Researcher: The target is a polyketide cyclase/dehydrase from Pseudomonadota: MLAFPVGCSRAKLAFRNPRLLRQQGKIMWTHEESIETSAAPARIWQLFADVQGWKKWNKGIDNIQIHGPFSDGTTFTMQPPGEDVFTTTLIDVRENQGFTDETIIDGTRVLVHHKIVPLASGGSKIIYSTEITGPAAADFGPMVTADFPDVLSALKNIAELS

The starting nanobody, numbered sequentially, is: EVQLVESGGGVVQPGRSLRLSCAASGFTFSDNSMHWVRQAPGKGLEWIGNINKGGTAKYNPSLKSLVTISRDDSTNTLYLQMNSLRAEDTAIYYCARPGSILYLFYDEKTSWGKGTLVTVSS

This is the structural model for those sequences.
């Protein structure tokens, strides 16, 4: 039956479920998708580093603004179509290898890793993966990762143009 | 004021289909992403999917083959089509207008309907 009163729809009630809070063994949710492309690692890196250009190939972005260089500690704001802007932080930026963005929401940490793996053919394997830790990890996982296949396909398509 | 009113819930037999509606008012519906979320008895909230202002839908992978989300901007109405219903699909179904997809459950700017109960009796 319902766990909370009718009309009470705030997510904070879900956060207060004591079964999701642990002292050491935090809830962790992970997921990974990948795609292979003939495009070289440097070409993928060029597309990653052009943050303002992401909206040209990623339909999940209406507006985006990076607040500094493409390096550790820089924030960017992103607006999905029909939603409010959110802010995330670049961490672990490694030229030609990938980057991670980190978003912290009320004690839950969402990491999205973007890796470039060279292939013997001269192309690349592009890997998007998510690590979510904290009391709401299972709530965020499907939402964060639902578009990974479409985004990876779009990235492959634009990387292979020229 | 933002209002979201779900309808179409009720008791259905396993294997049947059901279409839920969400009537929206108090905001520019066509400019907003809309979400469906459900809560089974004794369970937490489960995101079903969304549909953005461009009409592109995304789904929780665990439900993708069972549901279709659509919208009609001329009538400010959000729809959820559910097929091949099972006892485990018994839940209260909510529509939501979030401030951001990342903050759907945890953003005080998220508007929620009152929900509509779907009972799949086995």
């Amino acid at each position: 039956m319902l766990a909370f009163p009718v009309g009470c729809s705030r997510a904070k009630l879900a956060f207060r479920n004591p079964r999701l809070l642990r002292q050491q063994g935090k809830i962790m949710w992970t997921h990974e998708e990948s795609i292979e492309t003939s495009a070289a690692p440097a070409r993928i890196w060029q597309l990653f580093a052009d943050v303002q250009g992401w909206k040209k190939w990623n339909k999940g972005i209406d507006n985006i603004q990076i607040h500094g260089p493409f390096s550790d500690g820089t924030t960017f704001t992103m607006q999905p179509p029909g939603e409010d802007v959110f802010t995330t932080t670049l961490i672990d930026v490694r030229e030609n290898q990938g980057f991670t963005d980190e978003t912290i929401i009320d004690g839950t940490r969402v990491l999205v890793h973007h890796k470039i793996v060279p292939l013997a053919s001269g192309g690349s394997k592009i890997i998007y993966s998510t690590e979510i830790t904290g009391p709401a990890a299972a709530d965020f996982g499907p939402m964060v990762t639902a578009d990974f296949p479409d985004v990876l396909s779009a990235l492959k398509n634009i990387a292979e143009l020229s | 004021e933002v209002q979201l009113v779900e309808s179409g819930g009720g008791v259905v037999q396993p294997g049947r289909s059901l279409r839920l509606s969400c009537a929206a008012s108090g905001f520019t519906f066509s400019d907003n992403s809309m979400h469906w979320v459900r809560q089974a008895p004794g369970k937490g909230l489960e995101w079903i999917g969304n549909i953005n202002k461009g009409g592109t839908a995304k789904y929780n992978p665990s439900l993708k083959s069972l549901v279709t989300i659509s919208r009609d901007d001329s009538t400010n109405t959000l729809y959820l089509q559910m097929n091949s219903l099972r006892a485990e699909d018994t839940a209260i179904y909510y529509c939501a207008r979030p401030g951001s997809i990342l903050y759907l459950f945890y953003d005080e700017k998220t508007s929620w309907g009152k929900g509509t109960l779907v009972t799949v009796s086995s």

Modeller: Every structure and effect on binding here comes from computation, not experiment.

Researcher: Tighter or looser binding after Leu102Val in CDR3?

Modeller: Neither, really, as predicted. The smaller valine still meets the target's Phe86 and Ile105. The starting design remains the incumbent.

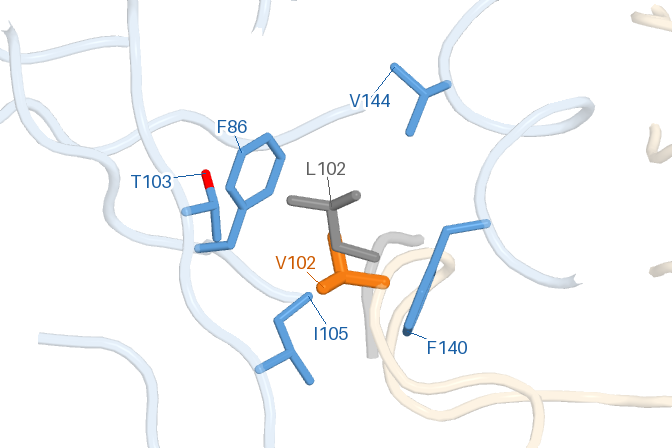
Leu102Val, with the old side chain gray, the new orange, and target residues including Phe86 and Ile105 blue. Throughout, dashed lines are the polar contacts of just the one model drawn; the description keeps to bonds found in a majority of the models.

Researcher: Does Lys53Arg+Leu102Phe disrupt association with the target?

Modeller: No, predicted association is about the same. In CDR2, arginine preserves the salt bridge to target Asp62. Phenylalanine additionally reaches target Val144, but the incumbent stays.

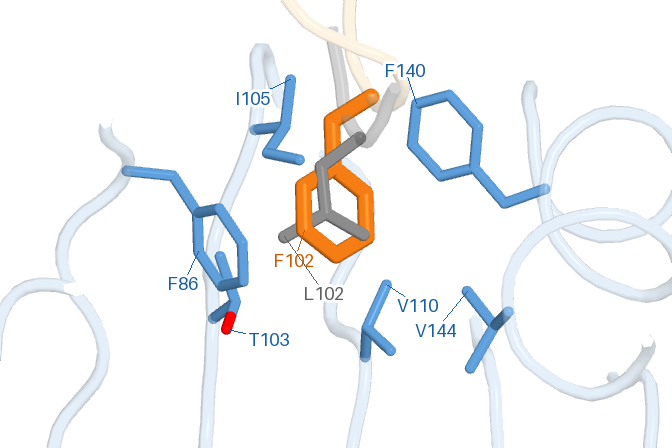
Leu102Phe beside target Phe86, Ile105 and Val144.

Researcher: True or false: Ser33Asp+Leu102Val would cost some binding.

Modeller: True, predicted binding falls sharply, with no reliable placement of the binder. Valine alone is tolerated, implicating aspartate. CDR1's Ser33 hydrogen-bonds to the target's Pro81 backbone and lies against its Glu83, which could repel another acid.

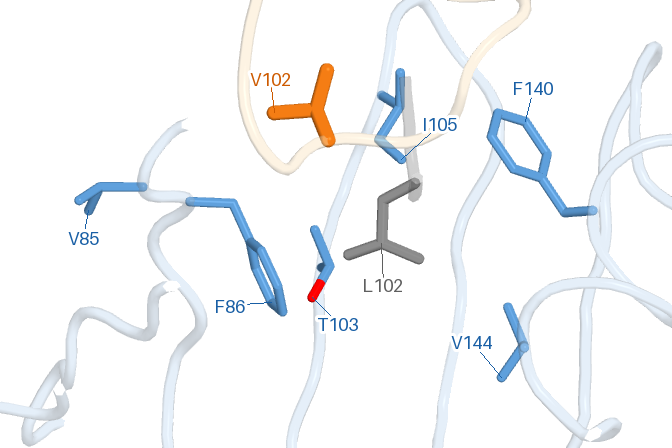
Leu102Val, overlaid on the earlier pose, near target Phe86 and Ile105.

Researcher: Tighter or looser after Gly99Glu+Leu102Gln?

Modeller: Looser, in the model. CDR3's position 99 loses its backbone hydrogen bond to target Asp84, and polar glutamine loses target Phe86. Either mutation could be responsible.

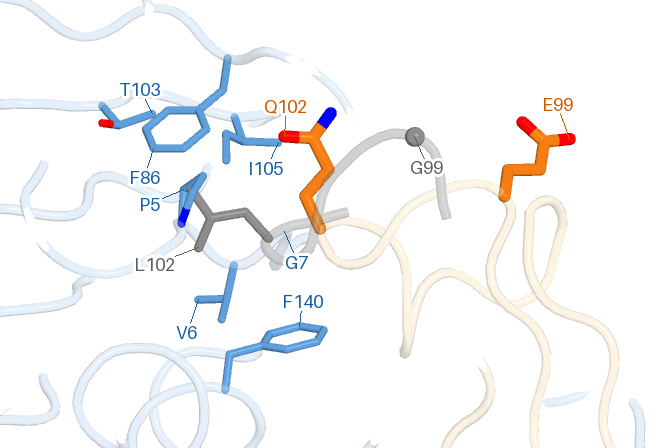
Gly99Glu+Leu102Gln with target Phe86, Ile105 and Phe140.

Researcher: Does Tyr103Val+Phe105Arg in CDR3 disrupt association?

Modeller: No, modelled association hardly changes, and the incumbent stays. Position 103 leaves target Ile105, while 105 trades target Asp139 and Met143 for Phe140. New packing by binder Leu45 and Ile101 may compensate.

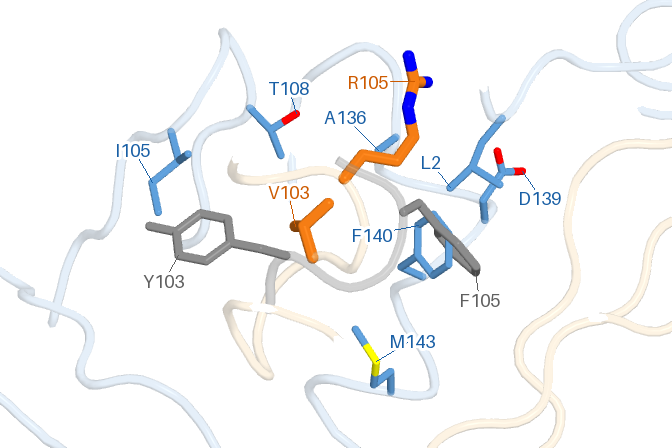
Tyr103Val+Phe105Arg with target Ile105, Phe140 and Met143.

Researcher: True or false: Asp107Gln would cost some binding.

Modeller: False; it gains predicted binding and becomes the incumbent. Neutralizing this CDR3 position probably relieves repulsion from target Asp84. The binder shifts, bringing its framework Leu45 and Trp47 against target Phe140.

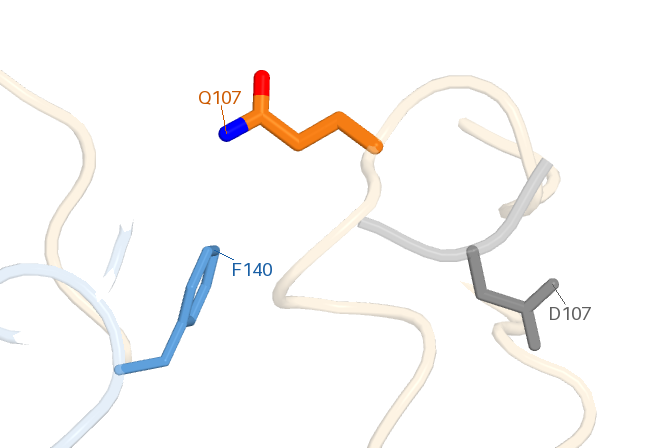
Asp107Gln near target Phe140, with the old binder overlaid on the new pose.

Researcher: Tighter or looser after Asn52Ile+Tyr103Arg?

Modeller: Much looser, by prediction. CDR2's position 52 still touches target Pro81, and arginine reaches target Ile105, but binder Leu45 leaves target Asp139 and Phe140. This mutant alone cannot apportion blame.

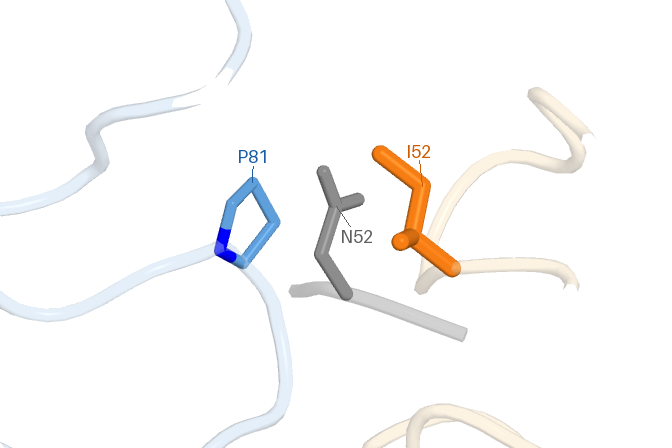
Asn52Ile beside target Pro81.

Researcher: Does Tyr106Arg in CDR3 disrupt association?

Modeller: Yes, computed association weakens. Tyrosine's hydrogen bonds to the target backbone at Ile105 and Asp106 give way to a salt bridge with that aspartate. Framework packing against target Phe140 is also lost, perhaps outweighing the charge pairing.

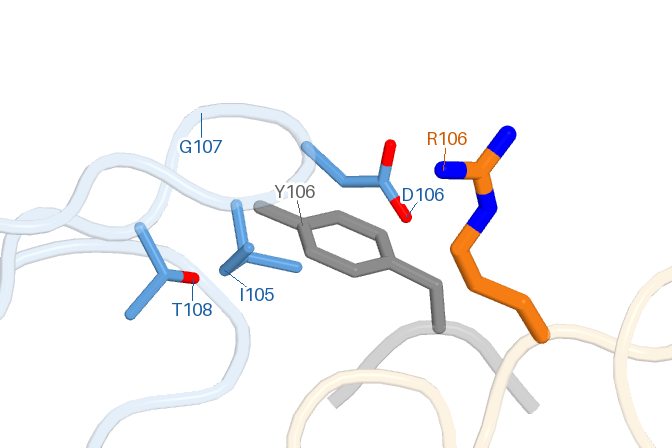
Tyr106Arg beside target Ile105 and Asp106.

Researcher: True or false: Tyr103Arg+Tyr106Arg would cost some binding.

Modeller: False; predicted binding improves, making this the incumbent. Binder Arg106 again pairs with target Asp106, while binder His35 and Trp47 gain hydrogen bonds to target Glu83 and Asp139, respectively. Tyr103Arg makes the difference from the previous mutant, yet has no persistent contact here, so it may act through loop shape or overall charge.

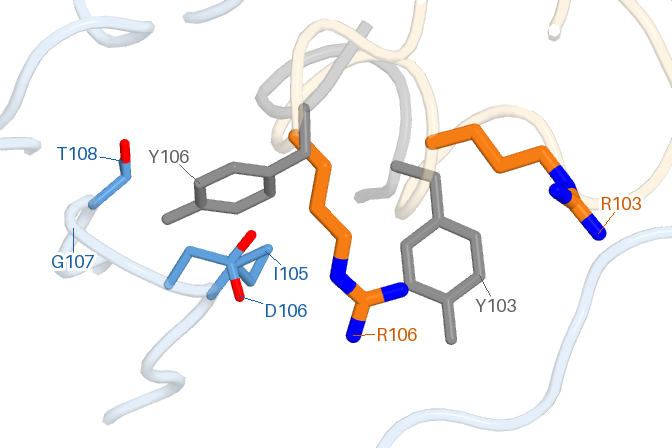
Tyr103Arg+Tyr106Arg with target Ile105 and Asp106.

Researcher: Tighter or looser after Asn32Tyr+Ser100Tyr?

Modeller: Far looser, as modelled. CDR1's position 32 only grazes target Gly82 either way. CDR3's position 100 loses its backbone hydrogen bond to target Glu83, and some framework contacts disappear. Tyrosine may be too bulky there, though neither mutation is isolated.

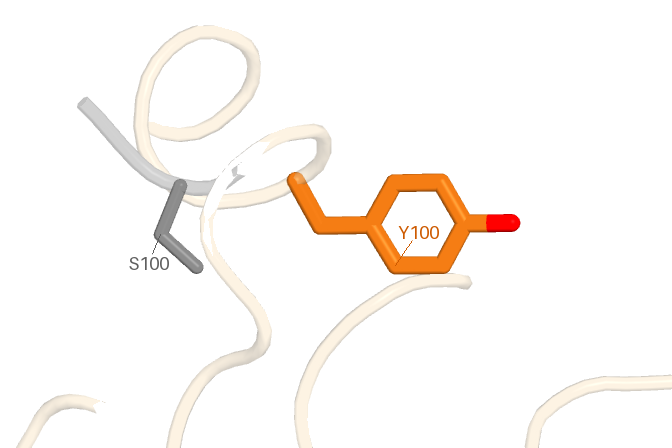
Ser100Tyr, with the old binder overlaid on the new pose.

Researcher: Does Asn32Tyr+Lys58Tyr disrupt association?

Modeller: No, predicted association is promoted, and both mutations enter the incumbent. In CDR2, Tyr58 replaces a salt bridge to target Asp150 with a hydrogen bond and lies along the target helix at Ala146, Asp147 and Asp150. That broader packing is a plausible cause, although binder Tyr32, still peripheral, could contribute.

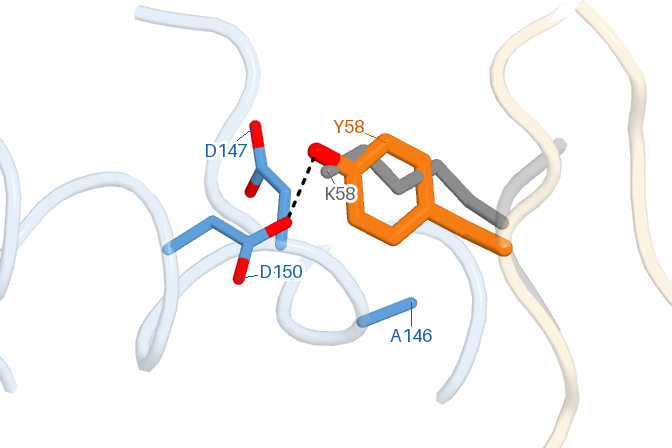
Lys58Tyr beside target Ala146, Asp147 and Asp150.

Researcher: True or false: Gly99Ser would cost some binding.

Modeller: True, modelled binding drops. Glycine skims target Gly82, Glu83 and Asp84; serine skims only Asp84, and binder Ile101 loses its packing against target Glu83. The loop may need glycine's flexibility.

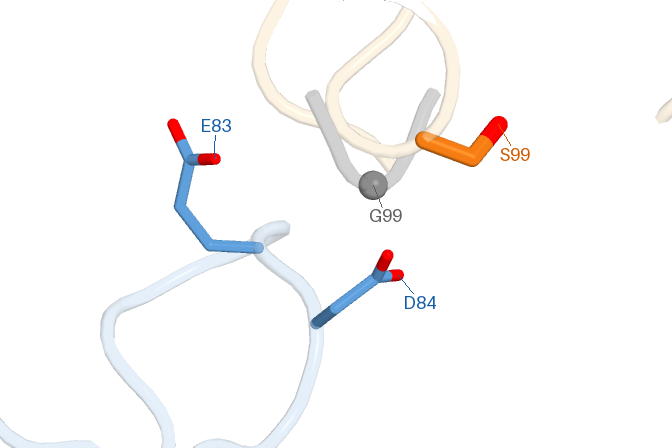
Gly99Ser near target Glu83 and Asp84.

Researcher: Tighter or looser after Asn52Ile alone?

Modeller: Much looser, the model predicts. Contact with target Pro81 survives, but the binder shifts, its Val37 leaving target Phe140 and its Leu45 leaving target Asp139. Asparagine's polar amide may help position CDR2.

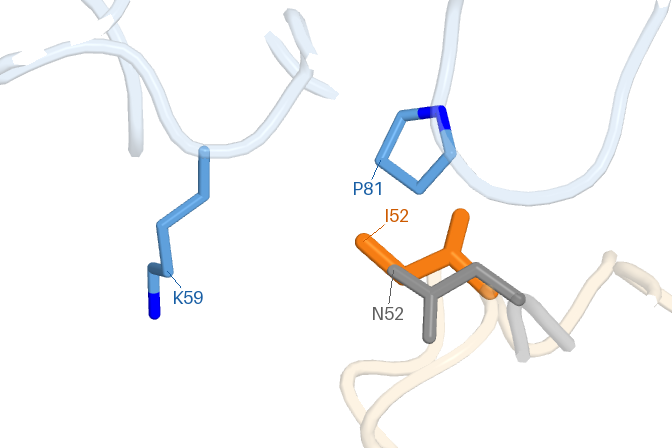
Asn52Ile with target Lys59 and Pro81.

Researcher: Does Pro98Ser+Gly99Ser disrupt association?

Modeller: Yes, severely, by prediction. Binder Ser99 gains hydrogen bonds to target Asp84, but binder Ser33 and His35 lose target Glu83. Position 98 has no stable contact either way, so proline may serve to shape CDR3.

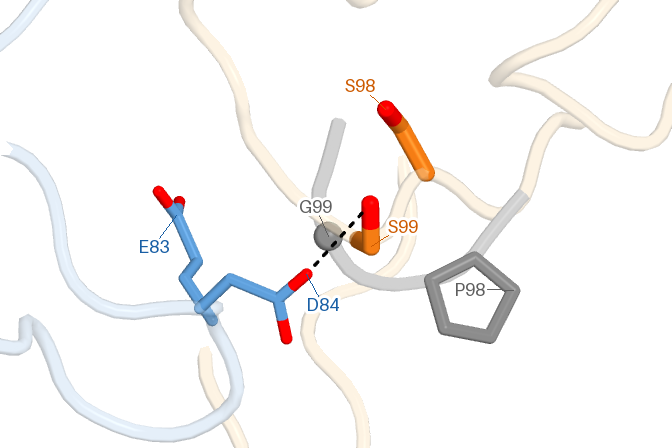
Pro98Ser+Gly99Ser near target Glu83 and Asp84.

Researcher: True or false: the reversion Gln107Asp would cost some binding.

Modeller: True, much predicted binding is lost. Glutamine rests against target Ala136, whereas aspartate finds no lasting partner. Although binder Lys109 gains a salt bridge to target Asp84, restoring negative charge seems to suit this acidic surface poorly.

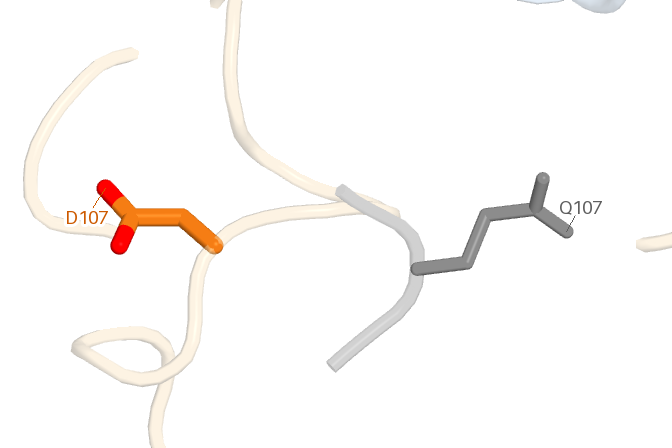
Gln107Asp, with the old binder overlaid on the new pose.

Researcher: Tighter or looser after Phe105Tyr?

Modeller: Far looser, as computed. Phenylalanine now nestles in a largely hydrophobic target pocket including Ile105, Ile132, Phe140 and Val144. Tyrosine instead hydrogen-bonds to the target's Pro135 backbone, perhaps because burying its hydroxyl is costly. The earlier tolerance of arginine comes from a design whose phenylalanine does not yet fill this pocket.

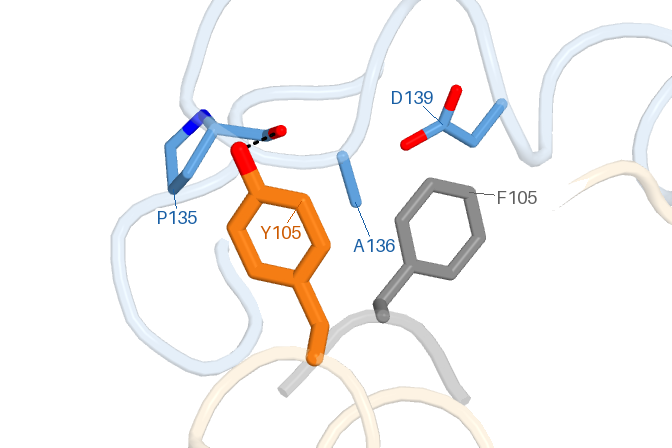
Phe105Tyr near target Pro135, Ala136 and Asp139, with the old binder overlaid on the new pose.

Researcher: Does Ile101Ser in CDR3 disrupt association?

Modeller: No, predicted association is essentially unaffected, and the incumbent stays. Serine gives up target Pro80 but keeps Met143, and its added hydrogen bond to target Glu83 may offset the one binder His35 loses.

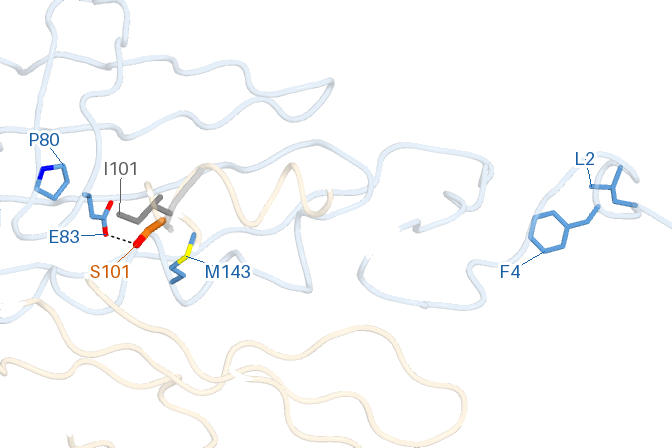
Ile101Ser with target Pro80, Glu83 and Met143.

Researcher: True or false: Asn52Leu would cost some binding.

Modeller: True, expected binding falls steeply. Leucine only brushes target Pro81, and binder Val37 and Leu45 leave target Phe140. As with isoleucine, a hydrophobic replacement appears to unsettle the pose, though local contacts don't explain why.

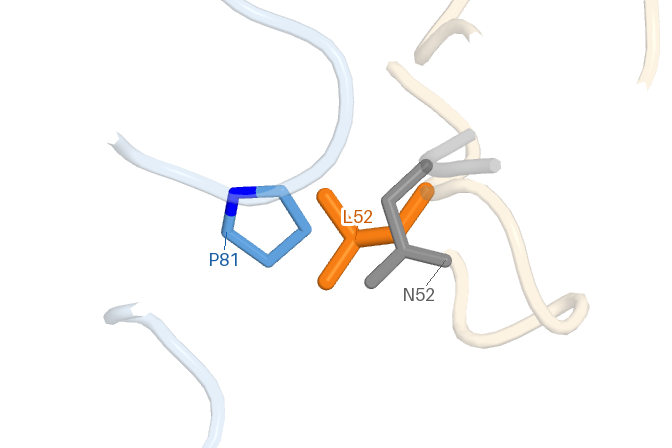
Asn52Leu beside target Pro81.

Researcher: Which design is best overall?

Modeller: The one carrying Asn32Tyr+Lys58Tyr+Tyr103Arg+Tyr106Arg+Asp107Gln, with a confidently modelled interface and far better predicted binding than the start: EVQLVESGGGVVQPGRSLRLSCAASGFTFSDYSMHWVRQAPGKGLEWIGNINKGGTAYYNPSLKSLVTISRDDSTNTLYLQMNSLRAEDTAIYYCARPGSILRLFRQEKTSWGKGTLVTVSS

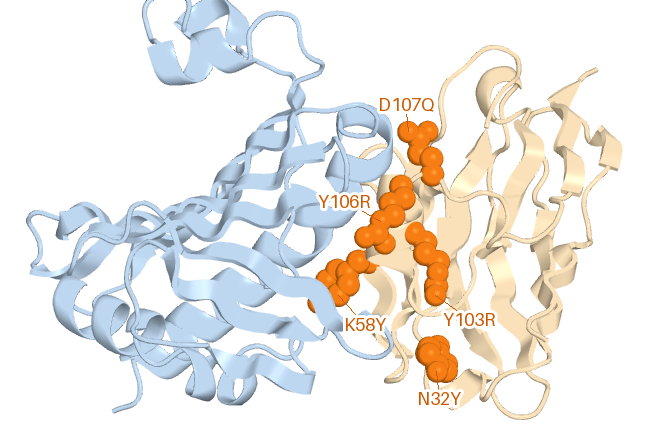
The final complex, with the target pale blue, the binder pale orange and the mutated side chains as orange spheres.

Researcher: What does this target want from a binder?

Modeller: The predictions favor a hydrophobic center. Binder Phe105 fills the pocket, while binder Val37, Leu45, Trp47, Leu104 and Trp112 gather around target Phe140. At binder position 102, leucine, valine and phenylalanine all appear able to cover target Phe86 and Ile105.

Around that center, they favor positive or hydrogen-bonding partners for the target's acids. Binder Lys53, Arg103 and Arg106 pair with target Asp62, Asp84 and Asp106 in the final model, though Arg106 helps only alongside Arg103. Binder His35 and Tyr58 hydrogen-bond to target Glu83 and Asp150, and neutral glutamine suits binder position 107.

They also favor keeping the binder's Ser33, Asn52 and Gly99, and probably Pro98 and Ser100. They disfavor aspartate at 107 and probably 33, branched hydrophobic residues at 52, and a hydroxyl on the ring at 105. A new salt bridge or hydrogen bond may not pay if the binder surrenders packing elsewhere.